The target was 5-methyltetrahydropteroyltriglutamate--homocysteine methyltransferase from Acetobacteraceae, an enzyme of methionine synthesis, or possibly one domain of it. Its site centred on a strand and the long loop that followed it, flanked by helices.

Target sequence: MPELTDQTFFHLCCNPVRDAFVDAWQRGIATVPVLLGPVSFLAACDRTDGTDPVLLLLKLLPVYIEILHELATAGCFWVQITEPVTTAGPMSKERQTAMELAWRSMAEVASGHALSLVFVGGGGGFWRNLPHVMSLPMNGLHIDMVRGGAELPSVLSNLNQRCDFLLGVVDGLNRIPTDVYSALRWIDKIRSECPRRRVIITPSTTMRFTNKDGRQLPPEVHNTLSDLAKVQRAYVAATFVH

The starting minibinder, of 63 residues: MTLKEAQEKLSTDDFIPFGYKNGDGKYEVTVLRGSPEVDIFVPLIFETEEQAVDFFIDIAETL

Backbone model:
């Protein structure tokens, strides 16, 4: 990660995700971009000894706002913002303040357009960060149901009912078998309690593959896809019967 | 086939593959698969374009 100082200048020179979105949109394909959140970006760079983290955030935020503005004006409806620091342990008060500032600023841009911001952690539960996360201005929340599923009752009781759910029901680390029955129960529970809330199923975390030799897809990828398809098909079949 | 070609070939109203080469030379991809009842969203990162394209094909056939 780069070293950041109070002399660091952030600017929009190159934005591969924005360029890819615009290219797809020009062809009529409404894709979903994923961005690393600004607070987590700075946390990954926080060898910046002596530099005020809030000052760095204030320098970085205009870049994020411009990215979001460009995506929104190009017609983007939905962006995922990943903030892994929210699942990596308790956040300091300073980091919580930075998170609130960042998300309020980004949400202001999004609300000026028809753009939804989806909050994604880094895997596992939010735990003590959960009340703070739920207080942020978001349009969707990802929940790791494999390792953080105990949080679902609190989320159902307290999250804004207009906020959509992304449920990580298949282990992105491929260590825990998929419990299809539990996944179906959770989807059904959410839909029955809040029928207007959209439910999306996902892996529990973003999967990464490091095999550079171009071999066939690892079995873990196929297994994850197969399990997601199994849950979707089973849920559709159950709702069709009723 | 390139990632862009696969995206164009496989995209439908209900199946939306998306991917690009990031600044580290890796391929960040997402897939959204819609249905009336529940959607699927899958984000992954691959080392090679061929892997990302194979993923688009495999998920399109699996879903």
């Amino acid at each position: 990660m780069p070293e950041l100082t109070d002399q660091t200048f952030f600017h929009l020179c190159c934005n591969p995700v924005r360029d890819a979105f615009v290219d797809a949109w020009q062809r009529g394909i409404a894709t979903v971009p994923v961005l690393l959140g600004p607070v987590s970006f700075l946390a990954a760079c926080d060898r910046t000894d002596g530099t005020d983290p809030v000052l760095l955030l204030l320098k970085l935020l205009p870049v994020y706002i411009e990215i979001l503005h460009e995506l929104a004006t190009a017609g983007c409806f939905w962006v995922q913002i990943t903030e892994p620091v929210t699942t990596a342990g308790p956040m300091s008060k300073e980091r919580q303040t930075a998170m609130e500032l960042a998300w309020r600023s980004m949400a202001e841009v999004a609300s000026g357009h028809a753009l939804s911001l989806v909050f994604v952690g880094g895997g596992g539960g939010f735990w003590r960060n959960l009340p703070h996360v739920m207080s942020l201005p978001m349009n969707g929340l990802h929940i790791d149901m494999v390792r953080g599923g105990a949080e679902l009752p609190s989320v159902l009781s307290n999250l804004n009912q207009r906020c959509d759910f992304l449920l990580g029901v298949v282990d992105g680390l491929n260590r825990i078998p998929t419990d299809v029955y539990s996944a179906l129960r959770w989807i059904d529970k959410i839909r029955s309690e809040c029928p207007r809330r959209r439910v999306i199923i996902t892996p529990s975390t973003t999967m990464r593959f490091t095999n550079k030799d171009g071999r066939q897809l690892p079995p873990e990828v196929h297994n994850t896809l197969s399990d997601l398809a199994k849950v979707q098909r089973a849920y559709v079949a159950a709702t069709f019967v009723h | 086939m390139t990632l862009k070609e696969a995206q164009e070939k496989l995209s439908t109203d209900d199946f939306i593959p998306f991917g690009y080469k990031n600044g580290d030379g890796k391929y960040e991809v997402t897939v959204l698969r819609g249905s009336p009842e529940v959607d699927i969203f899958v984000p992954l990162i691959f080392e090679t374009e061929e892997q990302a394209v194979d993923f688009f094909i495999d998920i399109a056939e699996t879903l």

All structures and binding outcomes here came from computation, and none was measured. The binder's third strand paired with the target backbone between V199 and F209. Its second helix lay against target L217 and L225, while its first helix and strand met the target from P16 to P33.

The first variant carried E37→K. Binder E37, in the loop before the third strand, hydrogen-bonded through its backbone to target R191 and touched Y235, V236 and T239. Predicted binding was greatly reduced, and the complex could not be modelled reliably. A positive charge may have been unwelcome so near the target's arginine.

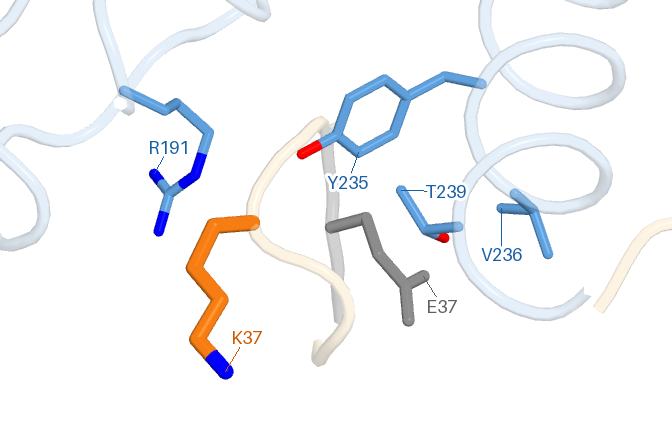
E37→K beside target R191, Y235, V236 and T239, with the old side chain gray, the new one orange and target residues blue. The close-ups each come from a single predicted structure, whose polar contacts are dashed; the description keeps to bonds found in a majority of the models.

D39→E lengthened a third-strand residue that paired with the backbone of target V199 and I201 and touched I200. This was a poorer predicted binder, with no dependable placement on the target. Since the charge was conserved, the old contacts offered no clear explanation.

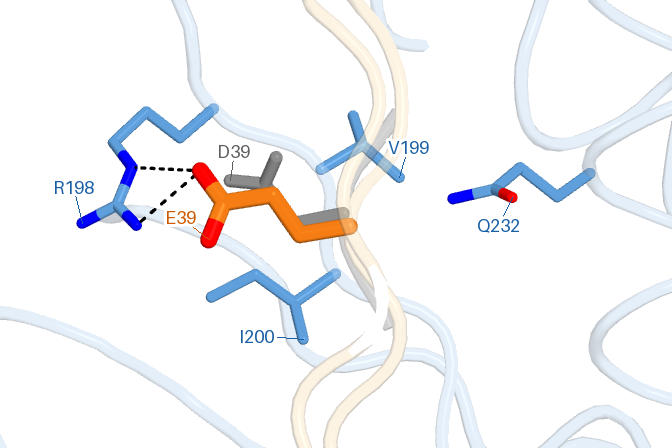
D39→E with target R198, V199, I200 and Q232.

L32→R + I40→W changed a second-strand leucine resting on target W78 and a third-strand isoleucine set among target I201, L228 and Q232. The predicted effect was negative, and the binder's position became uncertain. Either the new charge or the added bulk could have disturbed nonpolar packing.

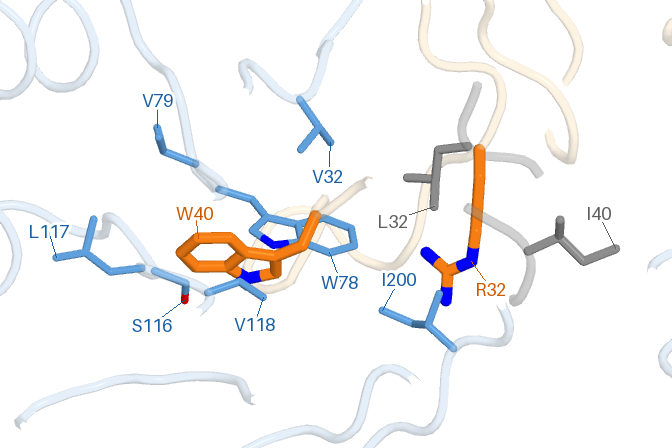
L32→R + I40→W laid onto the earlier design's pose, with target residues including V32, W78 and I200.

In F41→V + D58→S, the strand phenylalanine had touched target V32, Q80 and T202 while pairing with I201. The aspartate, on the second helix, had met target L217 and hydrogen-bonded to H222. Predicted binding was sharply reduced, and no trustworthy pose emerged. Both shorter side chains may have fallen short of their partners.

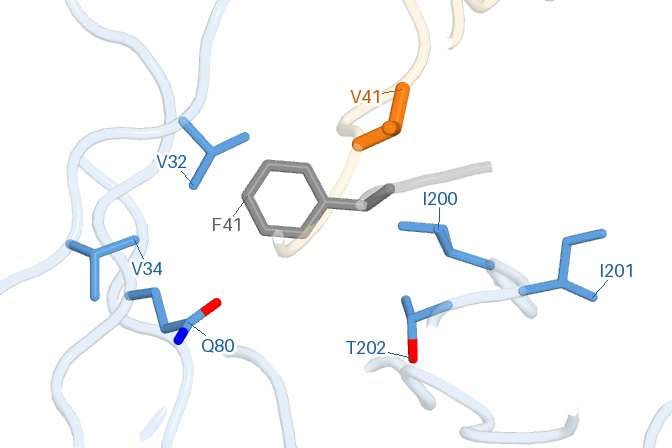
F41→V with target V32, V34, Q80, I200, I201 and T202.

V38→N + L63→R replaced a loop valine lying against target V199, I201, Q232 and Y235, and the terminal leucine touching target A229. The result was a much poorer predicted binder without a settled pose. Polar groups probably suited one or both of these contacts badly.

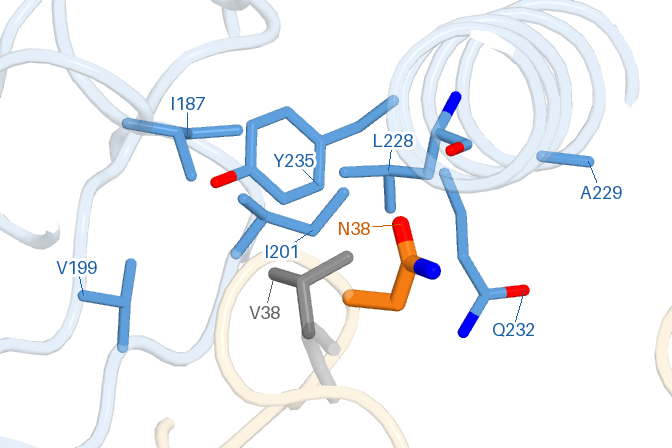
V38→N laid onto the earlier design's pose, near target V199, I201, Q232 and Y235.

L63→F, made alone, put an aromatic ring in place of the leucine next to target A229. The predicted effect was strongly negative, so the starting design remained the current lead. No reliable complex showed why, but hydrophobicity alone appeared insufficient here.

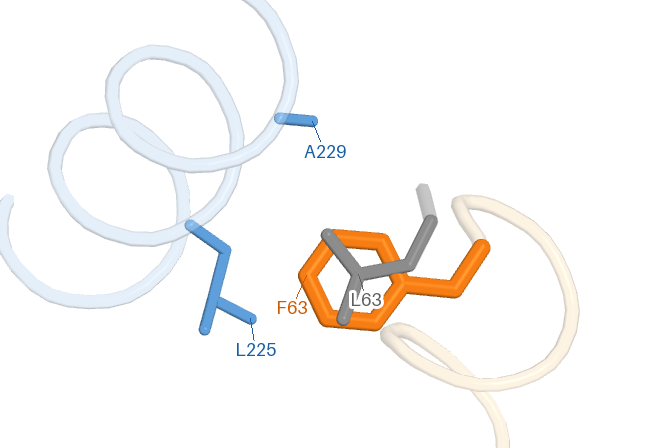
L63→F laid onto the earlier design's pose, beside target L225 and A229.

L44→A trimmed a third-strand side chain that contacted target M207, F209 and V221. Predicted binding was greatly improved, and this variant became the current lead. Alanine kept only the M207 contact, but binder P43 gained a backbone hydrogen bond with M207, and binder F46 and F55 reached target V221 and M207, respectively. The leucine had probably held its neighbours away from the target.

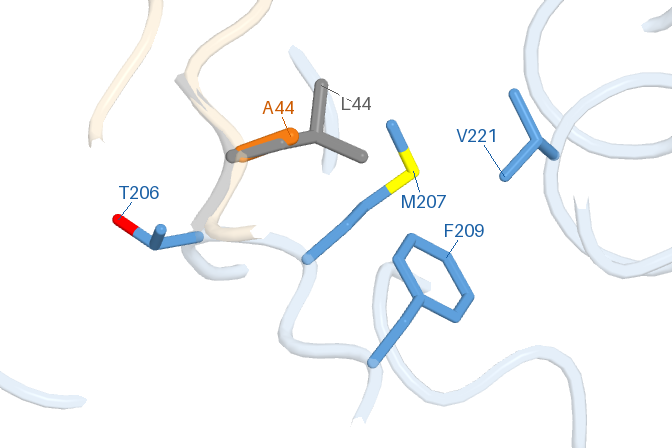
L44→A with target T206, M207, F209 and V221.

P43→S + E50→Q altered the adjacent proline, which touched target P203 and T206, and a second-helix glutamate lying against target R215. The pair gave a better predicted binder, and both mutations were carried forward. Binder S43 hydrogen-bonded to target T206 and stayed paired with M207, whereas Q50 had no lasting partner. Serine generally suits a strand better than proline and may have helped, although its contribution was not isolated.

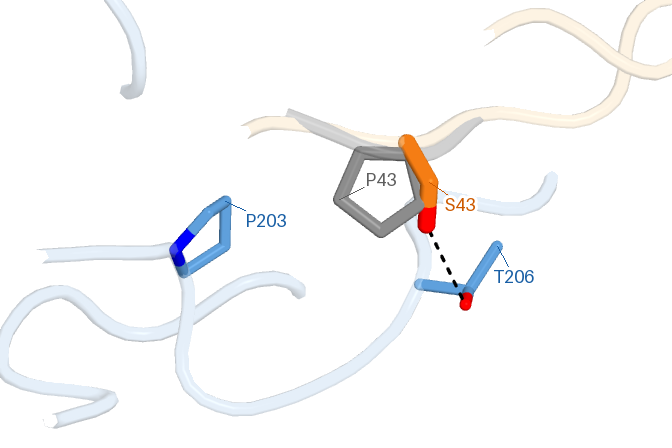
P43→S beside target P203 and T206.

I40→W was next made alone in the current lead, where isoleucine still touched target I201, L228 and Q232. Predicted binding was greatly reduced. Tryptophan kept those partners, reached target A229 and hydrogen-bonded to Q232, but binder V38 lost its backbone bond to Q232. The large ring probably distorted the local fit despite its added contacts.

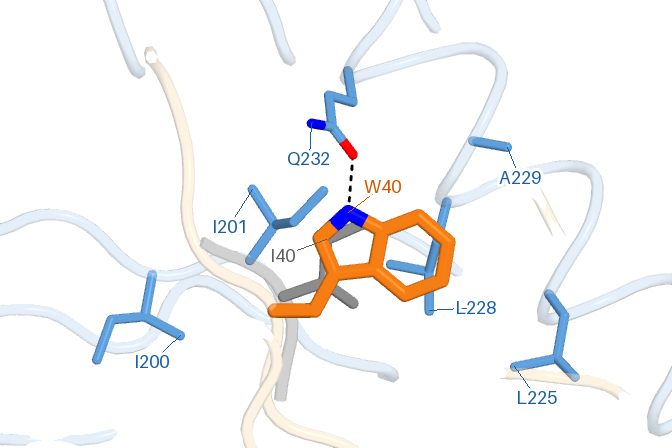
I40→W among target I201, L228, A229 and Q232.

E8→W + G19→V replaced a first-helix glutamate that formed a salt bridge with target R27 and touched I29, and a first-strand glycine that grazed target A20. The predicted effect was strongly negative. Neither new residue held a contact, and the salt bridge from binder K4 to target D23 also disappeared. Lost charge pairing or crowding by valine may have loosened this flank.

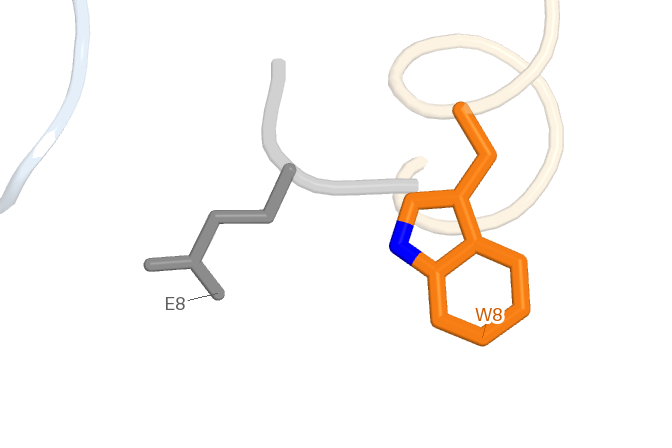
E8→W, with the old binder laid onto the new pose and no target residue near enough to draw.

I45→V + D58→E involved a strand isoleucine that touched target T206 and R208 and paired with M207 and F209, and the helical aspartate beside target H222 and L225. Predicted binding was essentially unchanged, and neither mutation was kept. Valine lost the T206 contact and the F209 pairing, while glutamate retained the hydrogen bond to H222 and reached target L217. Losses and gains may have balanced.

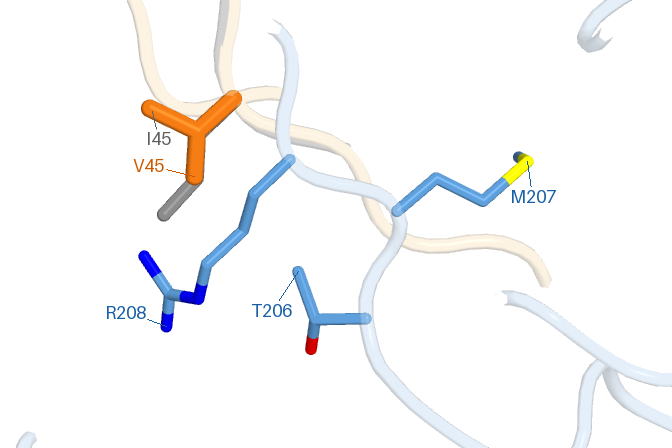
I45→V with target T206, M207 and R208.

I59→A shortened a second-helix residue resting on target L225. Predicted binding improved, making this the current lead. Alanine still touched L225, binder T62 reached target S226, and binder Q51 regained a hydrogen bond to the backbone of target N211. Some contacts elsewhere were lost, but the smaller side chain plausibly let the helix settle more comfortably.

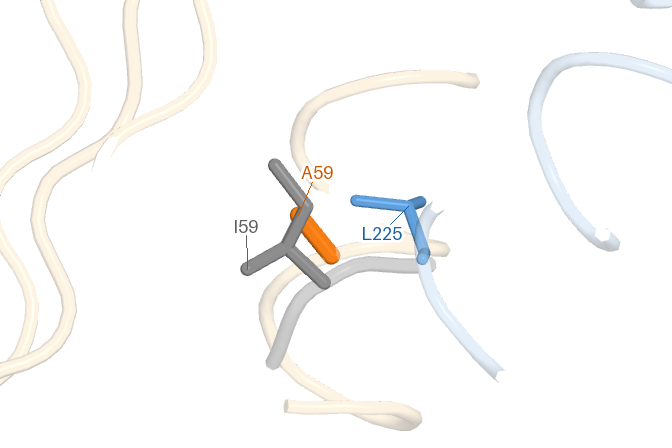
I59→A beside target L225.

K26→M + I40→Q replaced a second-strand lysine near the similarly charged target R208, and the isoleucine among target I201, L228 and Q232. The predicted effect was neutral, and the current lead stood. Methionine only brushed the target loop. Glutamine kept the isoleucine's partners, though binder V38 again lost its bond to target Q232. This suggested that tryptophan's bulk had mattered more than that bond.

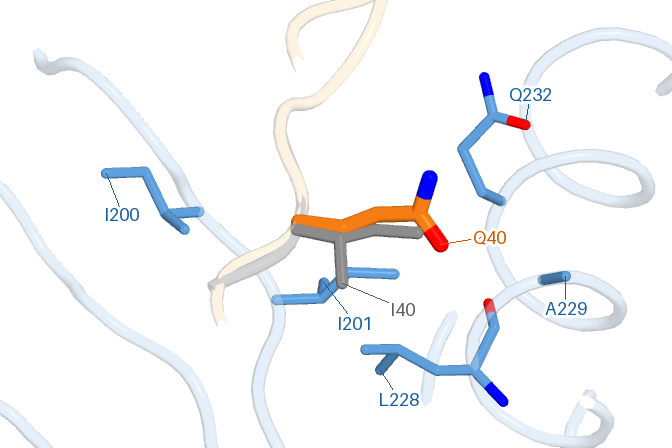
I40→Q among target I200, I201, L228, A229 and Q232.

D24→N removed a charge from a binder loop residue with no persistent target contact. Predicted binding was about the same, and the mutation was left behind. Asparagine found no partner either, as expected away from the interface.

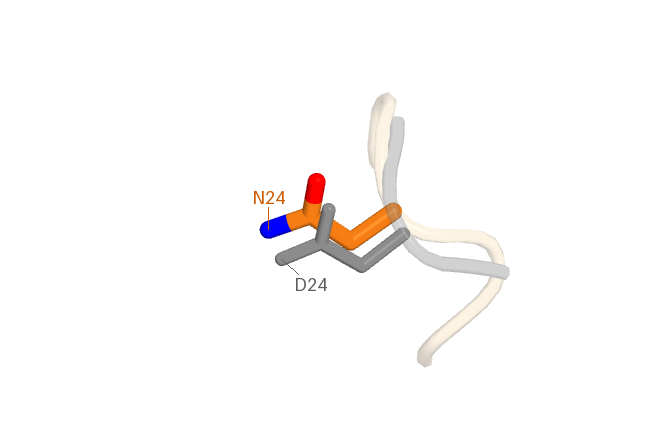
D24→N, with no target residue close enough to show.

E37→D shortened the acidic loop residue beside target R191, Y235 and V236. This was neither a better nor a poorer predicted binder, and it was not retained. Aspartate preserved the packing and the backbone bond to R191. Set against the earlier lysine, it implied that charge counted for more than length.

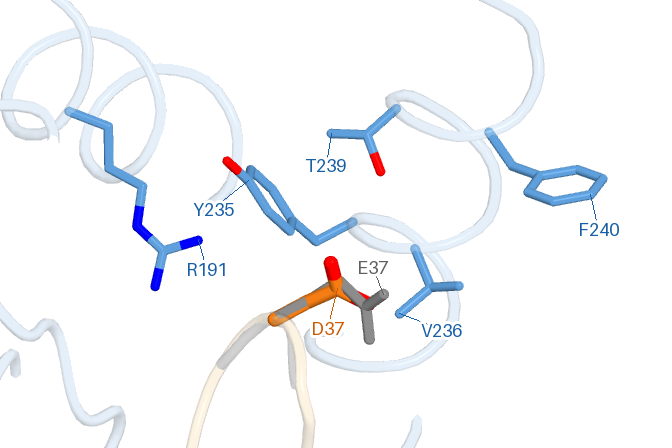
E37→D with target R191, Y235, V236, T239 and F240.

In D39→E + T62→I, the strand aspartate by now formed a salt bridge with target R198, and the second-helix threonine touched target H222, L225 and S226. Predicted binding was effectively unchanged, so the current lead stayed. Both replacements kept those contacts, and the backbone of binder I62 bonded to target R233, but binder D58 lost hold of H222. Why glutamate was now tolerated was unclear, since both the background and the accompanying mutation differed from its first test.

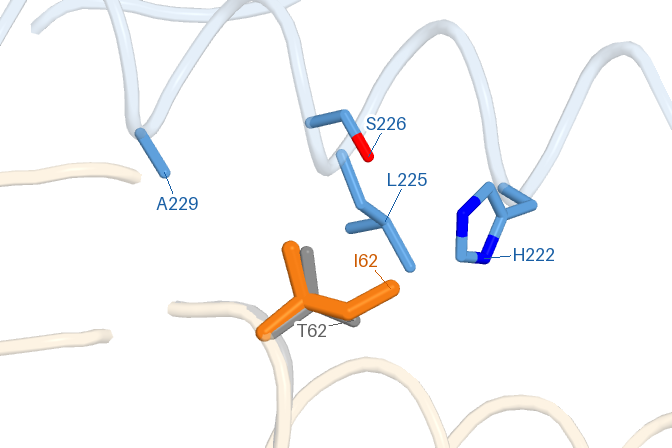
T62→I with target H222, L225, S226 and A229.

The best design overall carried P43→S + L44→A + E50→Q + I59→A. It was a far better predicted binder than the start, with a confidently modelled interface.

Its sequence: MTLKEAQEKLSTDDFIPFGYKNGDGKYEVTVLRGSPEVDIFVSAIFETEQQAVDFFIDAAETL

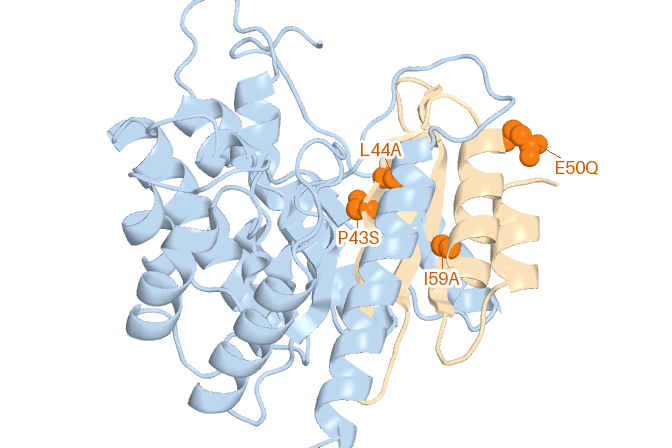
The final complex, with the target pale blue, the binder pale orange and side chains that differ from the start as orange spheres.

The predictions favored a binder whose strand, from position 39 to 45, paired with the target backbone at I201, M207 and F209. Alanine was preferred to leucine at 44 and to isoleucine at 59, and serine at 43 did well alongside glutamine at 50. Position 40 suited a medium-sized side chain, and 37 an acidic one. The best design also kept nonpolar V38, F41 and L63, aromatic F46 and F55 against target L217 and V221, and aromatic F18 and Y20 against target V17 and A20, though these last four were never varied. Around them, binder K4, E8 and D58 supplied polar partners for target D23, R27 and H222.

The predictions disfavored lysine at binder position 37, tryptophan at 40 and phenylalanine at 63. Paired mutations argued, less directly, against making 32, 38 or 63 polar, shrinking 41 or 58, or giving up the salt bridge at 8 while enlarging 19. Overall, this site appeared to reward room for a close fit more than added hydrophobic bulk.